The target is a bacterial transcriptional regulator of the BolA family. The site comprises a helical face, the neighbouring strands and their adjoining loops, and the binder is a 113-residue nanobody (VHH).

Target sequence: MELRERIENRLRDKLAAERVEIVDESHLHVGHEGARGGGGHLRAVIVSDRFAGQSAVERQRMVYGVLADEMKAEIHALSMQTLTPDEWNQQD

Starting nanobody: EVQLVESGGGVVQPGGSLRLSCVASRITVSESIMAWYRQTPGNQRDWLATIVSETLLIYADSVKGRFTVSRDNAKNTVYLQMNSLRPEDTALYYCRDMVDEYWGQGTLVTVSS

The two are predicted to dock like this:
């Protein structure tokens, strides 16, 4: 199973995430292109009701807790946006 | 605005040790998620270690057992203790606030025989 699919499945399962969007951002870092191909440099948008009442720090700690194994070996950089469904719908 | 200032870099022989510091302002390191990265020329910044919480510290497999991340809340400072250094550890080392996505300016570590 591909890394992005494993991350999505784990977040849906462990955080009841109703939306998970994973983007490979390896090519977006100035001066970082070249020696290593894509993958491992990810930006995630995660939408879950379980974030309600939680600060940004608390939300990210929940995500890191779910993804600790992937961070150790397969994720080389991770940025995330953690939203409730209401927050997601208010972005427009 | 958040500022992160790394220090403690320098030139060291293989097998040596260095301790890097990252002093933060306008955030409290104990109330954020702090990480260390490094960058070699022509490559992406690579993650090394993260202090997620008091009880969750995560290390990249490439540095596990050699590098230790810690913090001093009274000084609002994060540390990276680097032991058993190798020439391939030569890089610019960055501190990062993962929550607000701020980077420090970097401190250079050179490991050479």
């Amino acid at each position: 199973m591909e890394l992005r699919e494993r991350i999505e499945n784990r977040l849906r399962d462990k955080l009841a995430a109703e939306r998970v969007e994973i983007v490979d951002e390896s090519h977006l870092h100035v001066g970082h292109e070249g020696a290593r191909g894509g993958g491992g440099h990810l930006r995630a948008v995660i939408v879950s009701d379980r974030f309600a009442g939680q600060s940004a720090v608390e939300r990210q700690r929940m995500v890191y807790g779910v993804l600790a194994d992937e961070m150790k070996a397969e994720i080389h950089a991770l940025s995330m946006q953690t939203l409730t469904p209401d927050e997601w719908n208010q972005q427009d | 605005e958040v500022q992160l200032v790394e220090s403690g870099g320098g030139v060291v022989q293989p097998g040596g040790s260095l301790r890097l510091s990252c002093v933060a302002s306008r955030i409290t390191v104990s109330e954020s998620i702090m990480a260390w990265y490094r960058q070699t020329p022509g490559n992406q910044r690579d993650w090394l270690a993260t202090i997620v919480s008091e009880t969750l510290l995560i290390y990249a497999d490439s540095v596990k057992g050699r590098f230790t991340v810690s913090r001093d809340n009274a000084k609002n400072t994060v540390y990276l203790q680097m032991n058993s250094l190798r020439p391939e550890d030569t890089a610019l080392y960055y501190c990062r606030d993962m929550v607000d996505e701020y980077w420090g300016q970097g401190t250079l570590v050179t490991v050479s025989s």

Residues are numbered sequentially along each chain, not by an antibody scheme. All structures and outcomes are computed from models of the binding interface, and none is measured. Each step mutates the parent, the best nanobody so far.

## Step 1: Ser30Thr and Val52Ser

Ser30 (CDR1) and Val52 (CDR2) both form backbone hydrogen bonds to target Arg61, and Val52 also packs against target Arg61 and Tyr64. In silico, the pair should greatly lower affinity. The variant cannot be placed reliably on the target. Loss of valine's nonpolar contact is a plausible cause, but the mutations are not separated.

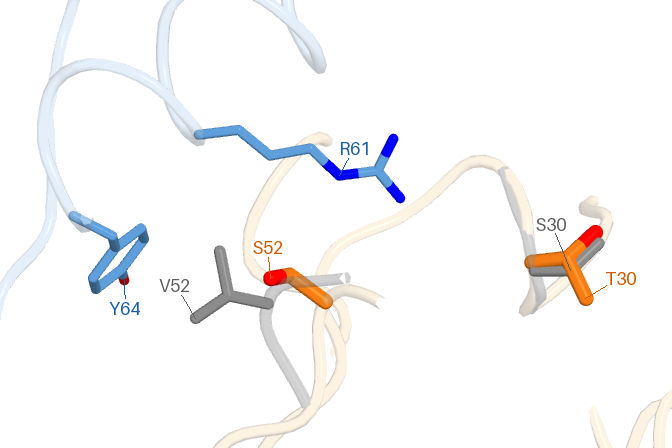
Val52Ser and Ser30Thr, overlaid on the parent's pose near target Arg61 and Tyr64, with old side chains gray, new ones orange and target residues blue. Only one of the repeated predictions is pictured each time, with dashes for its possible hydrogen bonds; the description keeps to bonds found in a majority of the models.

## Step 2: Met98Glu

Met98 (CDR3) only grazes target Gln60, Tyr64 and Leu78. The Met98Glu variant is expected to bind much more strongly and becomes the parent. Glu98 makes the same marginal contacts, which do not explain the gain. Elsewhere, binder Asp46 gains a hydrogen bond to target His76, and binder Ile58 and Asp61 meet target Tyr64 and Lys72, respectively, suggesting that the nanobody settles differently.

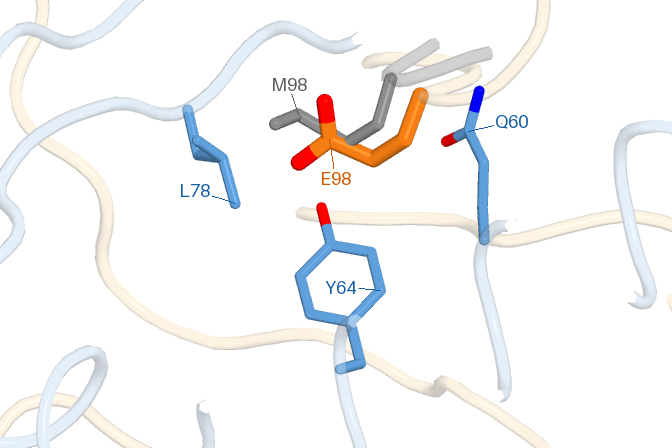
Met98Glu beside target Gln60, Tyr64 and Leu78.

## Step 3: Ser30Asp and Val52Thr

Binder Ser30 and Val52 still hydrogen-bond to target Arg61 through their backbones, with the valine against Arg61 and Tyr64. This variant is a far weaker predicted binder, with no dependable pose. Threonine keeps valine's shape but adds a hydroxyl, which may suit this contact poorly; the new aspartate could also contribute.

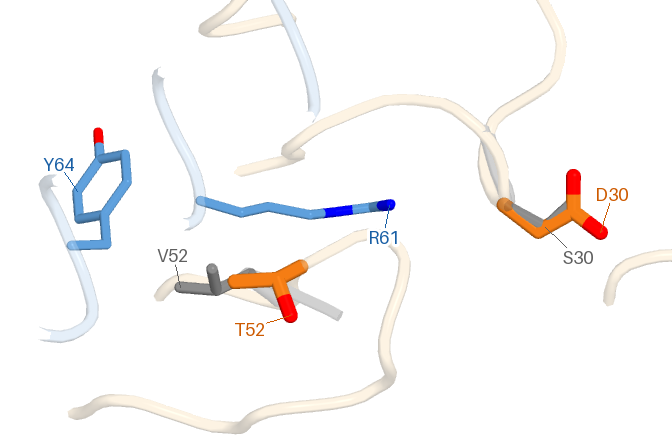
Val52Thr and Ser30Asp on the parent's pose, with target Arg61 and Tyr64.

## Step 4: Ile58Leu and Asp100Asn

Ile58 (CDR2) rests on target Tyr64 and Met71, whereas Asp100 (CDR3) has no persistent contact. By computation, the pair should raise affinity, and both mutations are carried forward. Leu58 keeps these partners and adds target Ala68, while Asn100 remains unengaged. Leucine's branching may fit the hydrophobic patch better, although removing the aspartate's charge could also matter.

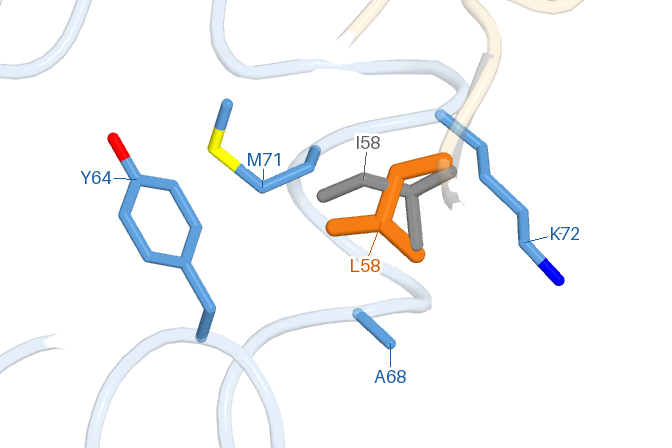
Ile58Leu with target Tyr64, Ala68, Met71 and Lys72.

## Step 5: Ser53Trp

Ser53 (CDR2) lies against target Arg61. The Ser53Trp variant is predicted to show much weaker binding than the parent. No reliable complex emerges, possibly because the indole is too bulky to fit beside the arginine.

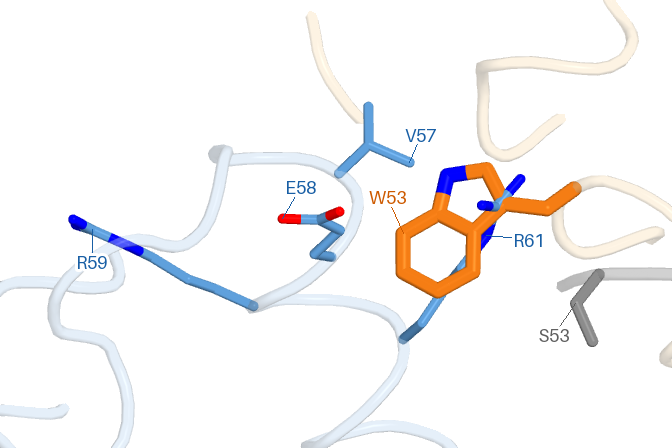
Ser53Trp on the parent's pose, near target Val57, Glu58, Arg59 and Arg61.

## Step 6: Leu56Thr and Arg96Val

Leu56 (CDR2) brushes target Tyr64 and Gly65, and Arg96 (CDR3) hydrogen-bonds to target Ser79 and the Leu78 backbone. As modelled, the double mutant is a much weaker binder. Its placement is uncertain. Valine cannot replace arginine's side-chain bonds to the strand, a likely cost that cannot be separated from the effect of Leu56Thr.

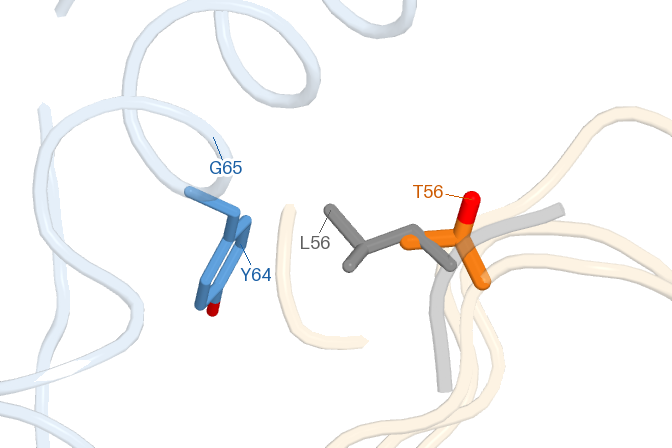
Leu56Thr on the parent's pose, beside target Tyr64 and Gly65.

## Step 7: Ser30Asp and Ile33Met

In CDR1, Ser30 now only skims target Arg61, while Ile33 covers target Val57, Gln60, Arg61 and Tyr64. In silico, these mutations should sharply lower affinity. Asp30 forms a backbone hydrogen bond to Arg61, but Met33 no longer reaches Val57. Binder Thr50 gains contact with target Tyr64 as Leu58 loses it, and binder Asp46 loses its bond to target His76. Flexible methionine may fit the helix less well than branched isoleucine, though neither mutation is tested alone.

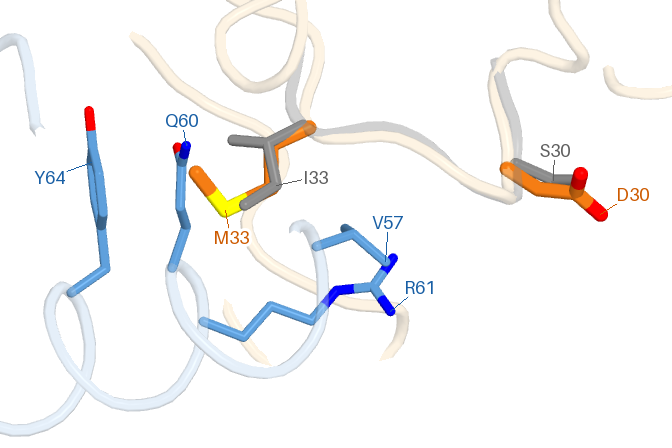
Ile33Met and Ser30Asp with target Val57, Gln60, Arg61 and Tyr64.

## Step 8: Leu58Tyr

Binder Leu58 sits on target Tyr64, Ala68 and Met71. The Leu58Tyr variant is expected to bind far more weakly. Tyr58 keeps these contacts, reaches target Lys72 and hydrogen-bonds to the Tyr64 backbone. However, framework Gln44 loses target Glu25 and Ser26, and framework Asp46 loses its bond to target His76. The larger ring may gain local contacts by displacing the rest of the nanobody.

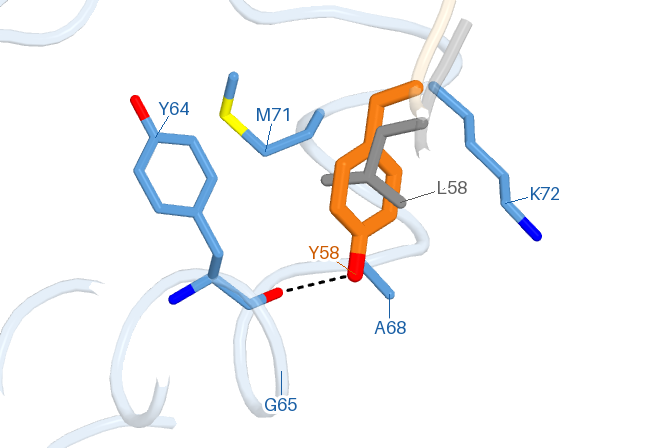
Leu58Tyr among target Tyr64, Gly65, Ala68, Met71 and Lys72.

## Step 9: Ser53Thr

Binder Ser53 touches target Arg61, and threonine adds one methyl group. The variant is a weaker predicted binder than the parent. Thr53 retains the contact, so the cause is not evident, although crowding would also fit the tryptophan result.

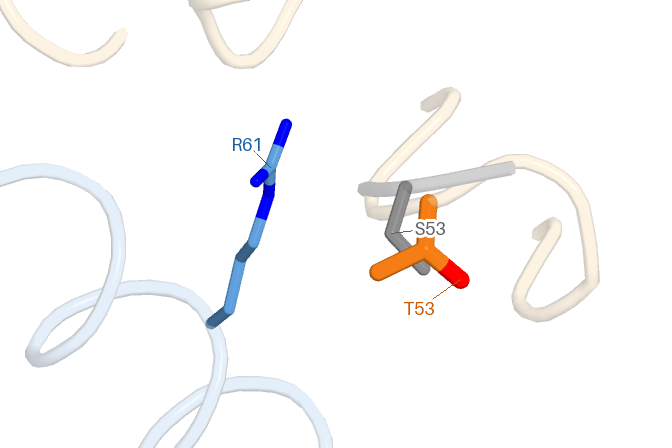
Ser53Thr beside target Arg61.

## Step 10: Glu101Tyr

Glu101 (CDR3) forms a salt bridge with target Arg43. In the model, Glu101Tyr should lower affinity. Tyr101 instead leans on target Ser79 and hydrogen-bonds to the Met80 backbone, while binder Glu98 gains a backbone bond to target Gln60. These additions apparently do not repay the lost charge pair.

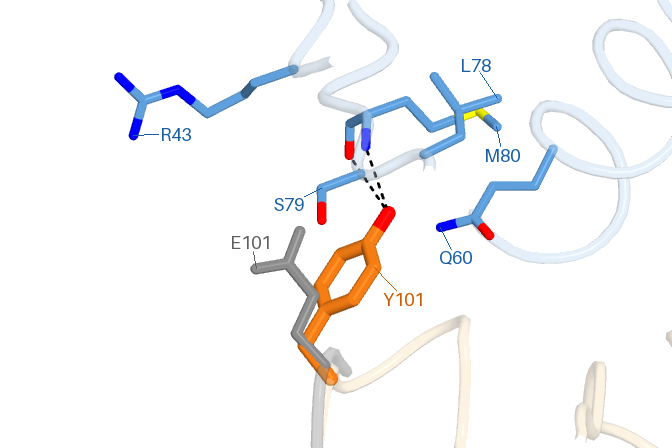
Glu101Tyr with target Arg43, Gln60, Leu78, Ser79 and Met80.

## Step 11: Glu31Gln and Val52Gln

Glu31 (CDR1) lightly touches target Val57 and Arg61, and binder Val52 rests against target Arg61 and Tyr64. The variant is predicted to show much weaker binding. It has no well-defined pose. A longer, polar residue at position 52 may disrupt packing, and losing a negative charge near Arg61 may add to the cost.

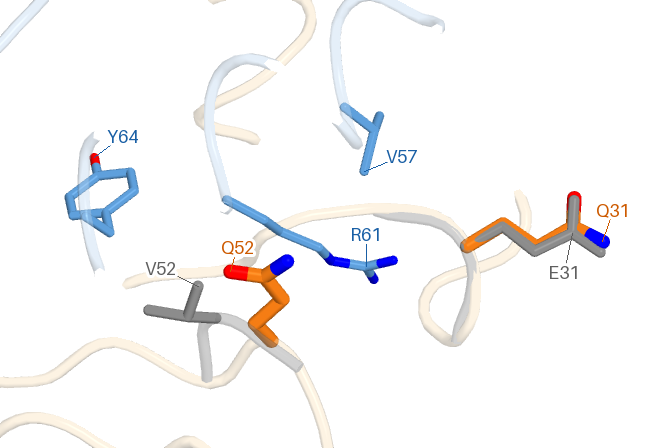
Val52Gln and Glu31Gln on the parent's pose, with target Val57, Arg61 and Tyr64.

## Step 12: Leu56Arg

Binder Leu56 makes only glancing contact with target Tyr64 and Gly65. As modelled, Leu56Arg is a weaker binder than the parent. Arg56 packs against Gly65 alone, and binder Gln44 loses its bond to the target Glu25 backbone. A charged group may be a poor match for this uncharged patch of helix.

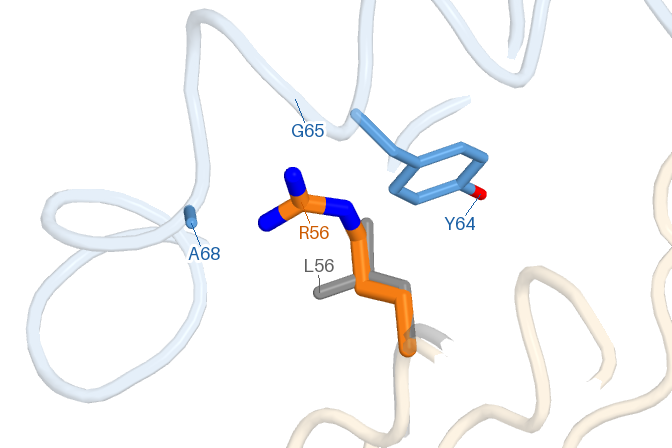
Leu56Arg near target Tyr64, Gly65 and Ala68.

## Step 13: Val52Glu

Binder Val52 packs against target Arg61 and Tyr64, with its backbone bonded to the arginine. In silico, Val52Glu should greatly lower affinity. No reliable pose is found, despite the potential for a salt bridge. This single mutation suggests that the position needs a compact nonpolar side chain, consistent with the serine, threonine and glutamine double mutants.

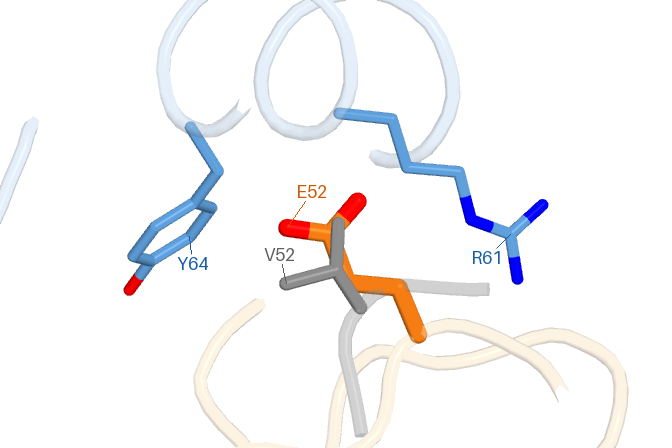
Val52Glu on the parent's pose, beside target Arg61 and Tyr64.

## Step 14: Val99Leu

Val99 (CDR3) contacts target Ala56, Val57 and Gln60. The Val99Leu variant is expected to bind about as well as the parent and is not kept. Leu99 has the same partners, while binder Gln44 loses its bond to the target Glu25 backbone. The extra carbon seems tolerated but brings no advantage.

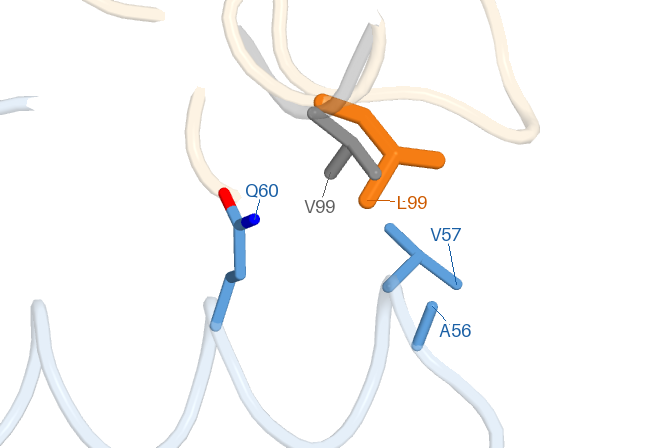
Val99Leu with target Ala56, Val57 and Gln60.

## Step 15: Leu56Phe

Binder Leu56 lies just within reach of target Tyr64 and Gly65. Leu56Phe is a stronger predicted binder and becomes the parent. Phe56 packs against both residues, and binder Asp46 shifts its hydrogen bond from target His76 to His41. The flat ring probably covers the surface left open by glycine while also meeting the tyrosine.

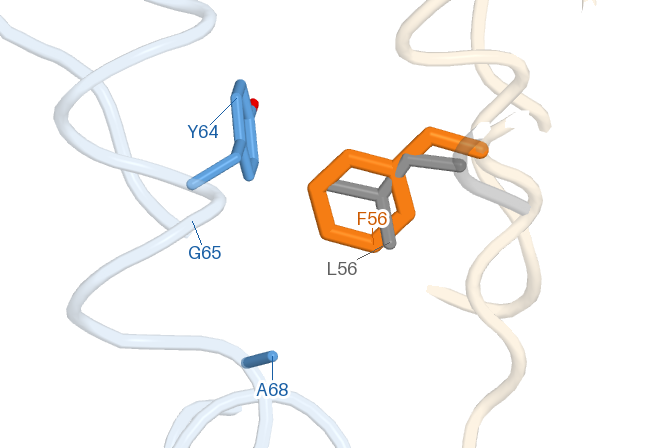
Leu56Phe near target Tyr64, Gly65 and Ala68.

## Step 16: Ile33Thr and Val99Phe

Binder Ile33 spans target Val57, Gln60, Arg61 and Tyr64, and binder Val99 meets target Ala56, Val57 and Gln60. By computation, the pair should lower affinity substantially. The variant cannot be positioned with confidence. Reduced nonpolar surface at position 33, excess bulk at 99, or both could be responsible.

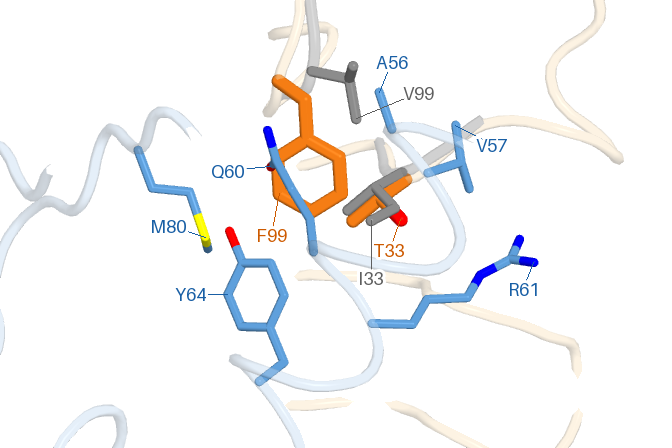
Val99Phe and Ile33Thr on the parent's pose, with target Ala56, Val57, Gln60, Arg61, Tyr64 and Met80.

## Final design and site preferences

The best design, from step 15, carries Leu56Phe, Ile58Leu, Met98Glu and Asp100Asn. It has a confidently modelled interface and is predicted to bind far more strongly than the starting nanobody.

Final sequence: EVQLVESGGGVVQPGGSLRLSCVASRITVSESIMAWYRQTPGNQRDWLATIVSETFLLYADSVKGRFTVSRDNAKNTVYLQMNSLRPEDTALYYCRDEVNEYWGQGTLVTVSS

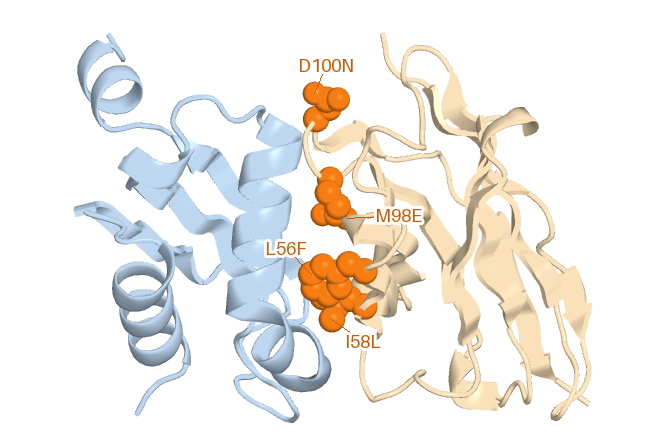
The final complex, with the target pale blue, the binder pale orange and side chains that differ from the start as orange spheres.

The predictions favor closely fitted nonpolar side chains along the target's helical face from Ala56 to Met71. On the binder, these are isoleucine at 33, valine at 52, phenylalanine at 56, leucine at 58, and valine or leucine at 99, with a small serine at 53 beside target Arg61. Glutamate is favored over methionine at 98, although its own contacts do not show why.

At the target's strands, the models favor polar partners: binder Glu101 for target Arg43 and, less certainly, binder Arg96 for target Leu78 and Ser79. Framework residues 44 to 47, never mutated here, extend the interface to target Glu25, His41 and His76. The predictions disfavor polar or charged residues at binder position 52, added bulk at 53, arginine at 56, and tyrosine at 58 or 101, where new local contacts come at the expense of existing ones.